Designing a minibinder for shikimate kinase

The target is shikimate kinase from Nitrososphaerota.

Target sequence: MIVITGNPGVGKHTISKKLSQKLGFPILDLNQIAIQNKVYQKNDHTLDVDTKKLAEITKKLVKKDTIVVGHLAPYVIERSQPSLAIILRKNPYKLIPIYKKRKYTQKKIIENIGSEILGIIEYDSIVRFGMKKTRQINATNLSPNQIINKIMLAIKRKFKGDKVDWLDLVANKGDLAKFFPNKK

Starting binder sequence: SSSDEELNVLTDEQVEELALLVAAFFLDNLELIRQSSVEQVYQLVLQFLHEEFGELSLGVYRHFREIVHMAEDIVGRRKLGIKYRFPLNDDDD

This is the structural model for those sequences.
Amino acid sequence: MIVITGNPGVGKHTISKKLSQKLGFPILDLNQIAIQNKVYQKNDHTLDVDTKKLAEITKKLVKKDTIVVGHLAPYVIERSQPSLAIILRKNPYKLIPIYKKRKYTQKKIIENIGSEILGIIEYDSIVRFGMKKTRQINATNLSPNQIINKIMLAIKRKFKGDKVDWLDLVANKGDLAKFFPNKK
Amino acid sequence: SSSDEELNVLTDEQVEELALLVAAFFLDNLELIRQSSVEQVYQLVLQFLHEEFGELSLGVYRHFREIVHMAEDIVGRRKLGIKYRFPLNDDDD
Repeated sequence: MIVITGNPGVGKHTISKKLSQKLGFPILDLNQIAIQNKVYQKNDHTLDVDTKKLAEITKKLVKKDTIVVGHLAPYVIERSQPSLAIILRKNPYKLIPIYKKRKYTQKKIIENIGSEILGIIEYDSIVRFGMKKTRQINATNLSPNQIINKIMLAIKRKFKGDKVDWLDLVANKGDLAKFFPNKK
Repeated sequence: SSSDEELNVLTDEQVEELALLVAAFFLDNLELIRQSSVEQVYQLVLQFLHEEFGELSLGVYRHFREIVHMAEDIVGRRKLGIKYRFPLNDDDD
């Protein structure tokens, strides 16, 4: 099993499709499984996933040679299941126009951009899967083929992962308060 | 420019002290936390820390998920457990 995870807008599906074509592995999309099996509750204007039920269903569906894709992977996939977990990262300033095109509310934009800046998906993936199985890729300025090449090197244990530091970027622009407002 | 006084990195003791404060915040606000997504919880915790300390050092942001993860473990040991909402992301392209 290879996990492809990351925040919305980082290109997980494009990379998963290309990786599937290269390896001959089927794709299991966690969001599609949740929708198809109705393992969610409607809550206000959101669909909240039952991650325990999704984990049980996913465990029955996955095989040794499966690509699992989704932002929920660190909360659904068990530590022992993947041989490799790839975290796709993207510059938060490049994610903002993507989220605006998707018509996210300003609150949803701030929440998702803050998550990328703080590296929440990186930390939660390392806690879940361990440092040895987890590799980051900064996807900001890479083509899909360049990302696939890094994934292939990671499979061979020849790529240690990218270091991603959005905090320095955002702090140097004076934008921390923009994404982490102090409520008064 | 290379000292801990620039606060780009926290000591283990500083992380533990902040985690204890965040754990207390969780225990005082369990219903709000249970109704929040992971991303919303991190905004709430940062707002709490801003109220307690004013302007936060870069070290707090850099170690933030570690602080929160330790606070989650502290709360879990009290058998209260934190159960975040996990919204479905249907536009994950």

All structures and binding effects here come from computation, and only experiments could confirm them.

Trial 1. We begin with Q47L+H69I, taking the starting binder as the incumbent, the design to beat. Binder Q47, in helix 3, rests against target K183, and binder H69, in helix 4, against target Y123 and V127. The predicted effect is neutral, so neither change is kept. The leucine reaches target N182, K183 and K184, while the isoleucine retains only target Y123. A gain may offset a loss, or neither may matter much.

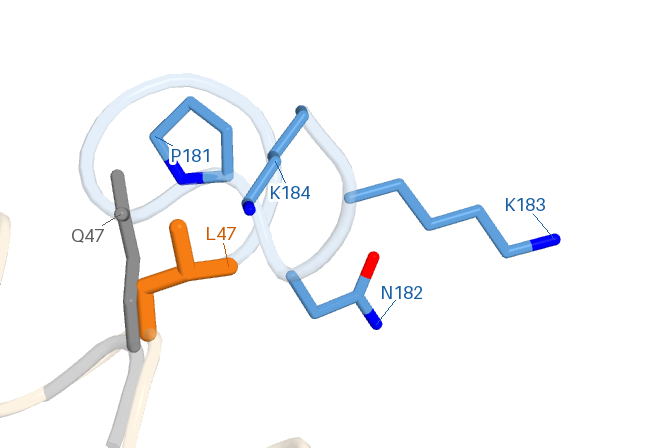
Q47L beside target P181, N182, K183 and K184, with the old side chain gray, the new one orange and target residues blue. Throughout, dashed lines are the polar contacts of just the one model drawn; only those that persist from model to model count as bonds in the text.

Trial 2. Next is Y42H+R62N. Binder Y42, in helix 3, contacts target I120, while binder R62, in helix 4, forms salt bridges with target D165 and D168 and touches L167. The calculation has no real preference, and the incumbent stays. Both nonpolar contacts survive, but the salt bridges disappear. Perhaps their attraction does little more than repay the cost of taking charges out of water.

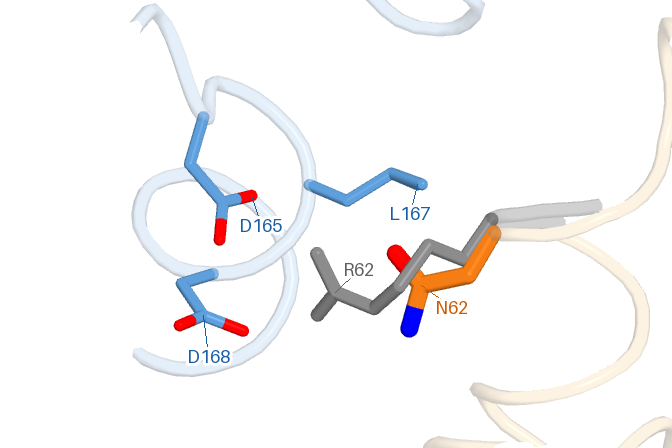
R62N with target D165, L167 and D168.

Trial 3. Now consider V38I+Y61S. Binder V38, in helix 3, grazes target I120, and binder Y61, in helix 4, lies against target L118, L167 and F180. The modelled interaction gets much weaker, and the pair is dropped. The isoleucine only brushes target D124, the serine keeps just target L167, and binder Q43 loses its hydrogen bond to the backbone of target F179. Removing a large ring from a hydrophobic patch is the likeliest cause, although V38I may contribute.

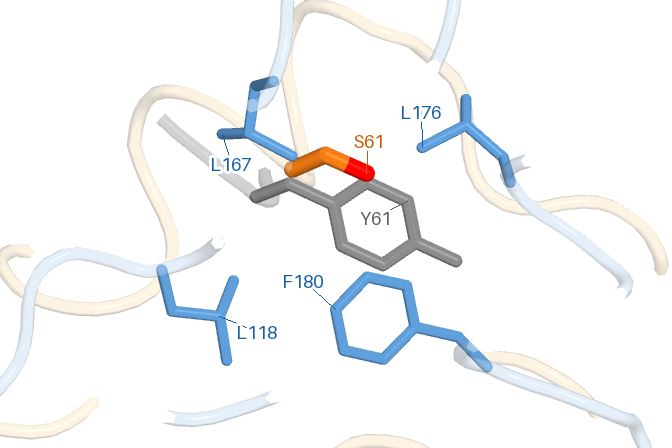
Y61S with target L118, L167, L176 and F180.

Trial 4. Q43W+N89L replaces the helix 3 glutamine that bonds to target F179, and a tail asparagine that touches target P8 and H71 and bonds through its backbone to target N31. Predicted binding is about the same, leaving the incumbent in place. The tryptophan exchanges the hydrogen bond for contact with target I110, E111, F180 and P181, apparently an even trade. The leucine preserves the asparagine's contacts.

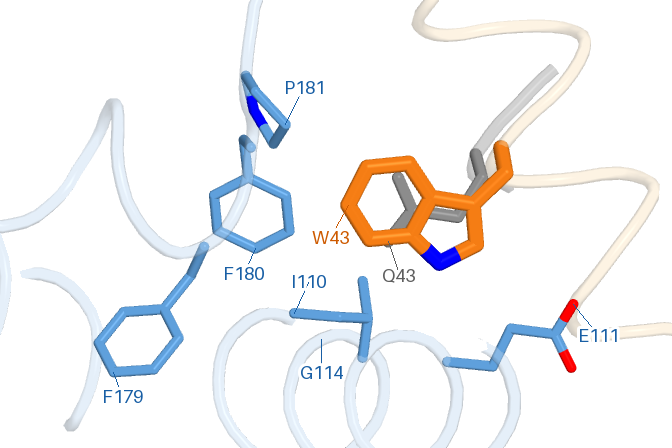
Q43W with target I110, E111, G114, F179, F180 and P181.

Trial 5. We turn to F86N+D93E. In the binder's strand, F86 pairs its backbone with target V49 and sets its ring against target T51, L72 and Y75. The binder's terminal D93 hydrogen-bonds to target H13. The calculation is indifferent, and neither change carries forward. The asparagine loses only target Y75, while the glutamate just skims target H13, T14 and R102. The surviving backbone pairing may be what holds the strand.

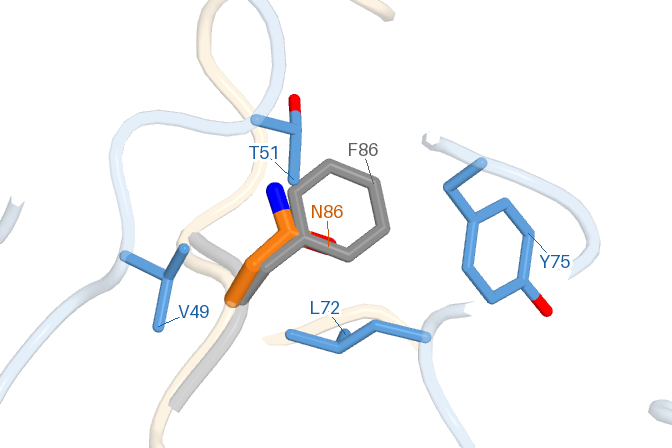
F86N with target V49, T51, L72 and Y75.

Trial 6. Y61W+D91F alters the tyrosine on the hydrophobic patch and a tail aspartate that makes a salt bridge and a backbone hydrogen bond with target R102. The modelled interaction holds steady, so the incumbent remains. The tryptophan covers target L118, L167, L176 and F180, suggesting that another aromatic ring suits this patch. The phenylalanine leaves target R102 for H13 and N31, and the separate effects could be cancelling.

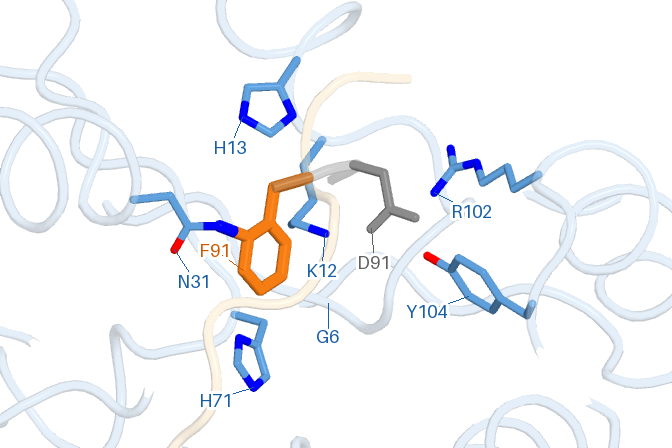
D91F with target K12, H13, N31, H71 and R102.

Trial 7. Take F86I+P88's predecessor together, that is, F86I+L88P. Binder F86 pairs with target V49, and binder L88, just past the strand, pairs with target L47 while nestling among target N31, I35, L47 and V49. This variant is favored by the calculation and becomes the incumbent. The strand slips by two residues: binder I86 takes over the leucine's site and backbone pairing, also touching target H71 and L72, and binder Y84 now pairs with target V49. The proline sits against target H45. Lacking a backbone NH, proline probably discourages the old alignment, while isoleucine suits both a strand and a nonpolar site. Neither change is tested alone. The new pose also brings binder R78 near the like-charged target K52.

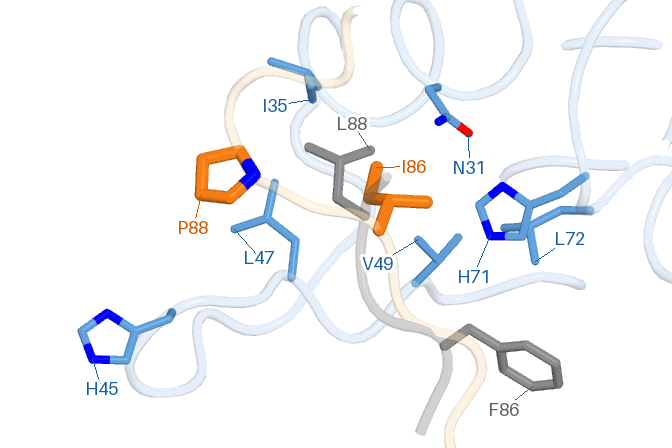
F86I+L88P, with the old binder laid onto the new pose, among target N31, I35, H45, L47, V49, H71 and L72.

Trial 8. In H50D+D90T, the helix 3 histidine starts against target F180 and N182, and the tail aspartate scarcely reaches target N31. Little changes in predicted binding, and the incumbent stays. Binder D50 only brushes target N182, and the threonine has no lasting partner. Binder D92 gains hydrogen bonds to target N31 and H71, which may compensate.

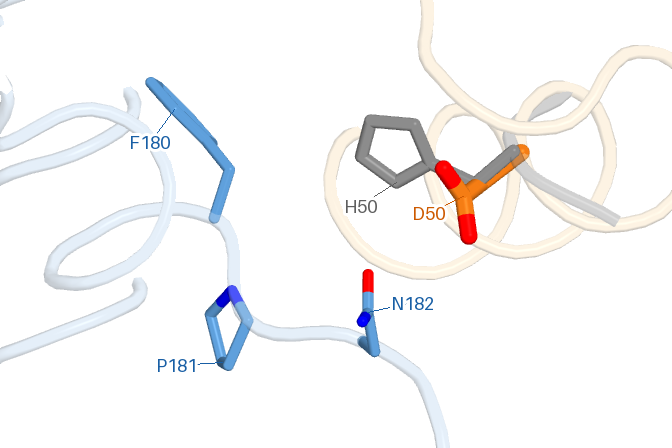
H50D with target F180, P181 and N182.

Trial 9. Next comes Y61R+D93H. Binder Y61 still covers target L118, L167 and F180, and binder D93 now hydrogen-bonds to target T14 and R102. The pair is strongly disfavored by the calculation and is discarded. The arginine touches target L167 and L176 but abandons L118 and F180, and the histidine makes only glancing contacts. Binder Q43 again loses its bond to target F179. The resemblance to trial 3 points to the lost ring, here replaced by a charge on a nonpolar surface, though D93H may share the cost.

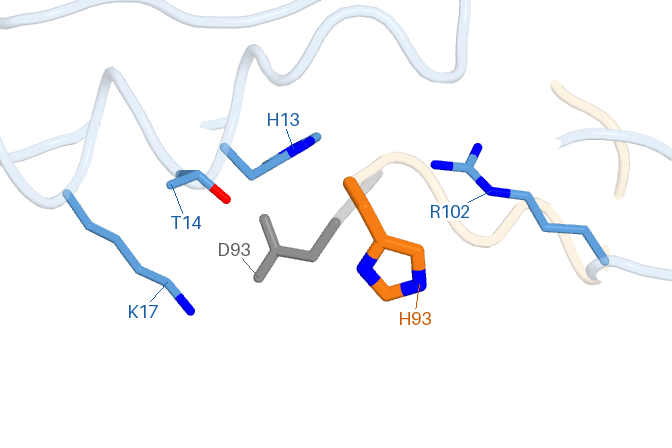
D93H with target H13, T14, K17 and R102.

Trial 10. H69I+D93Q changes the histidine lying on target Y123 and the aspartate bonded to target T14 and R102. The predicted effect is negative, so we keep the incumbent. The isoleucine maintains the contact with target Y123, whereas the glutamine finds no stable partner. Since H69I belongs to a neutral pair in trial 1, releasing the tail's tip is a plausible cause, but the backgrounds differ and the attribution is uncertain.

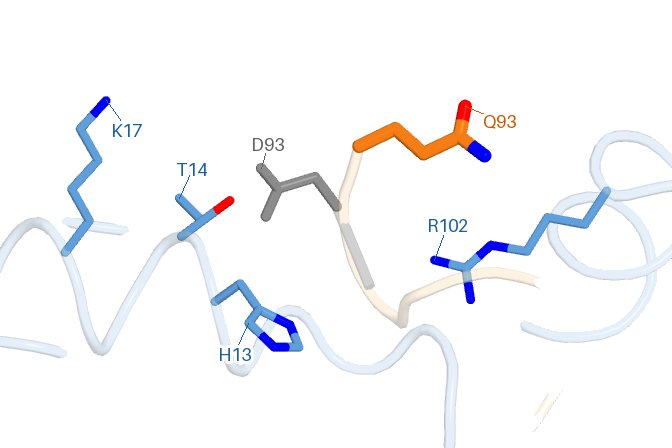
D93Q with target H13, T14, K17 and R102.

Trial 11. Now we have F64V+R78E. Binder F64, in helix 4, touches target L118, and binder R78, in a loop, lies close to target K52. The modelled interaction gets stronger, and both changes join the incumbent. The valine still reaches target L118, and the glutamate makes no persistent contact. Relief of charge repulsion is a reasonable explanation, even without a new salt bridge. The smaller valine may also let the helices settle: binder Q40 and H69 gain hydrogen bonds to target E111 and D124, respectively, and binder Y42 reaches target L118.

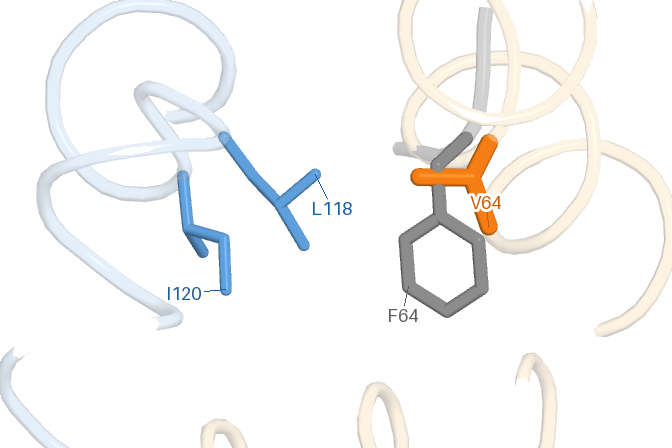
F64V with target L118 and I120.

Trial 12. E66F+D93E replaces a helix 4 glutamate at the fringe of target Y123, and the terminal aspartate, which now touches target G11 and H13 and bonds to the backbone of target K12 and H13. The calculation finds a near tie, and neither change is adopted. The phenylalanine stays at the fringe, probably too distant to help. The new glutamate forms a backbone bond with target G11, while neighboring tail residues lose hydrogen bonds.

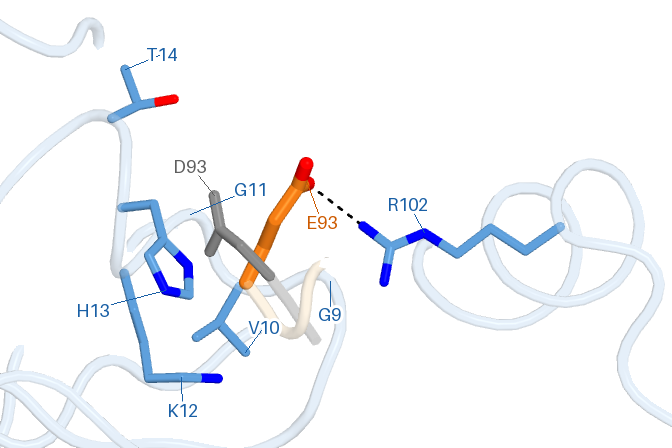
D93E with target G9 through T14 and R102.

Trial 13. E39S+D93Y changes that same aspartate, on target G11 to H13, and a helix 3 glutamate resting against target E111. The predicted effect is negligible, and the incumbent stands. The serine keeps its contact, the tyrosine only grazes target H13 and R102, and binder D92 loses its bonds to target K12, N31 and H71. This suggests that the tail's particular bonds count for little in this background.

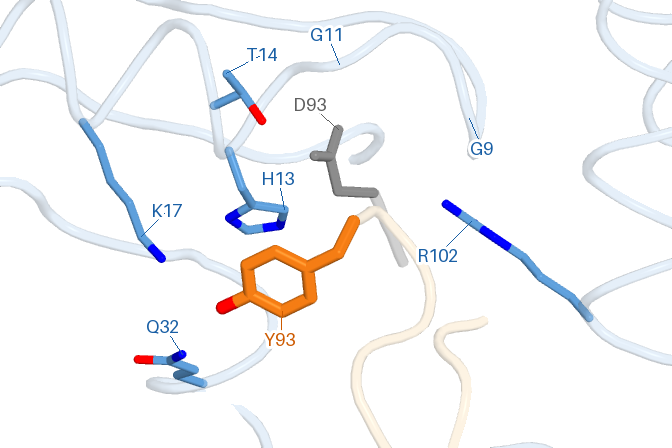
D93Y with target G9, G11, H13, T14, K17, Q32 and R102.

Trial 14. With I86T+P88L we return to the strand region. Binder I86 fills the site around target I35, L47 and V49, and binder P88 now leans on target L47. Modelled binding stays level, so the pair is set aside. The threonine keeps the backbone pairing and trades much of the packing for a hydrogen bond to target H71. The leucine adds a backbone bond with target H45, possibly making up the difference. The shifted alignment thus persists here without proline.

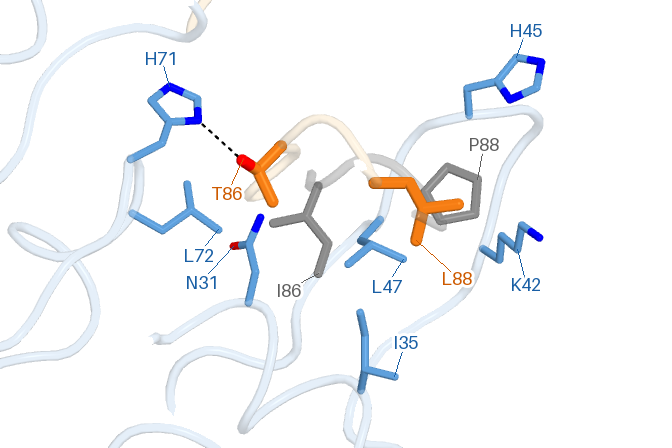
I86T+P88L with target N31, I35, K42, H45, L47, H71 and L72.

Trial 15. Consider V38M+D92M. Binder V38 lightly touches target Y75, I120 and D124, while binder D92, in the tail, hydrogen-bonds to target K12, N31 and H71. The variant is neither favored nor disfavored by the calculation and is not kept. Binder M38 settles against target Y75 and I120, and binder M92 has only a backbone bond to target R102. Added packing may balance the lost polar contacts.

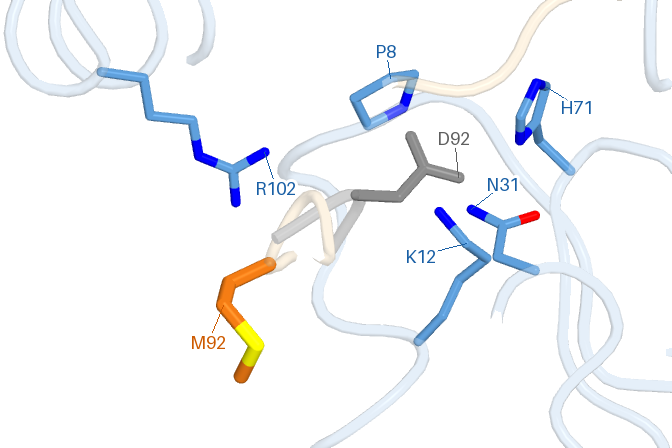
D92M with target P8, K12, N31, H71 and R102.

Trial 16. H50R+P88E replaces the histidine beside target N182 and the proline on target L47. Predicted binding hardly moves, and the incumbent continues. The arginine hydrogen-bonds to target N182, and the glutamate forms a salt bridge with target K42. Competition from water may leave these polar pairings with little net value.

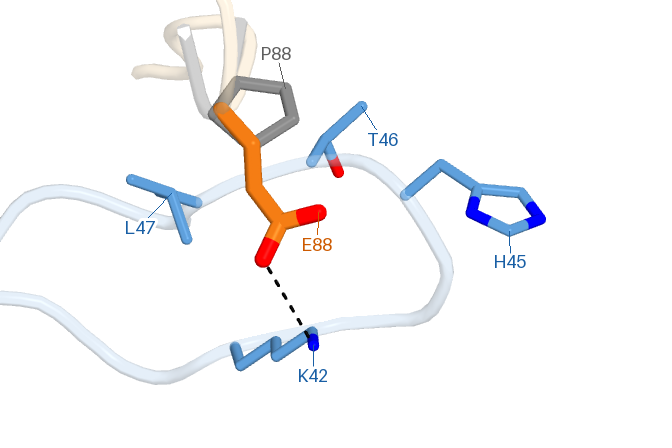
P88E with target K42, H45, T46 and L47.

Trial 17. S1N+P88E again replaces the proline on target L47, along with the binder's first residue, which has no regular partner. The predicted effect is neutral, and both changes are left behind. The asparagine stays unengaged, while the glutamate bridges to target K42 and pairs its backbone with target H45. This comes close to isolating P88E and suggests that its new bonds bring no net gain.

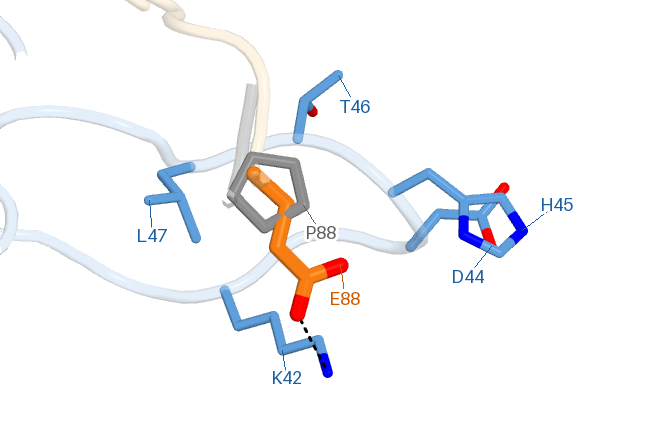
P88E with target K42, D44, H45, T46 and L47.

Trial 18. In L58F+D93H, the helix 4 leucine starts against target L167 and A171, and the aspartate against target G11 to H13. The modelled interaction is essentially unchanged, so the incumbent is retained. The phenylalanine additionally reaches target L176, and the histidine touches only target H13. Tolerance of D93H here supports Y61R as the main liability in trial 9, although L58F could be masking a loss.

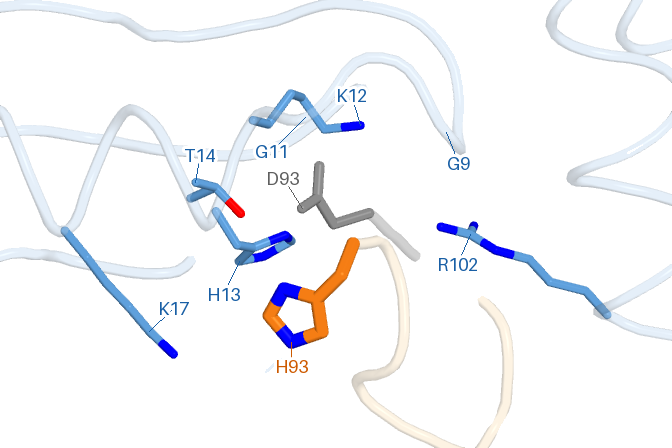
D93H with target G9, G11, K12, H13, T14, K17 and R102.

The best design overall is the incumbent from trial 11, carrying F64V+R78E+F86I+L88P. The calculation favors it by a large margin over the start, and its interface is predicted with confidence.

Final binder sequence: SSSDEELNVLTDEQVEELALLVAAFFLDNLELIRQSSVEQVYQLVLQFLHEEFGELSLGVYRHVREIVHMAEDIVGREKLGIKYRIPPNDDDD

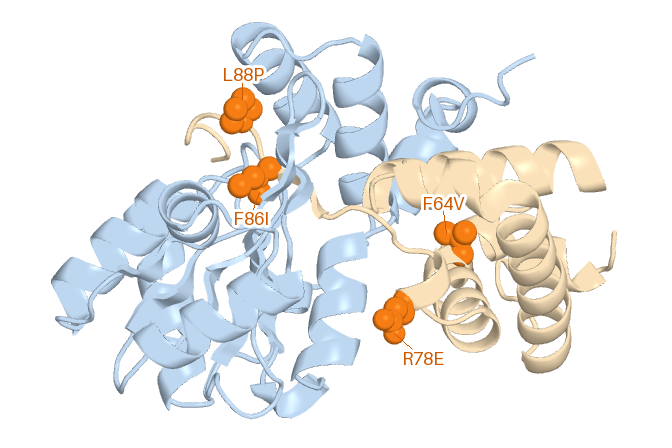
The whole final complex, with the target pale blue, the binder pale orange and side chains that differ from the start as orange spheres.

So what does this target want? The predictions favor an aromatic residue at binder position 61, against target L167, L176 and F180. Tyrosine serves and tryptophan appears acceptable, whereas serine and arginine occur in the largest predicted losses and are best avoided. Around it, binder Y42, L46, L58 and V64 cover nonpolar surface, while binder Q40, Q43, R62, R65 and H69 supply polar bonds.

The predictions also favor a binder strand aligned so that Y84 pairs with target V49 and I86 with target L47. The tyrosine ring then lies on target T51, L72 and Y75, and binder position 86 takes a beta-branched side chain, isoleucine or, in one combination, threonine. Proline at binder position 88 accompanies the shift, but leucine and glutamate are tolerated afterward. A positive charge at binder position 78, near target K52, is probably worth avoiding.

The binder's acidic tail accepts many substitutions, though the pair containing D93Q is disfavored. Extra peripheral contacts bring little predicted benefit, so the calculation points toward keeping the aromatic anchor, preserving the strand alignment and separating like charges.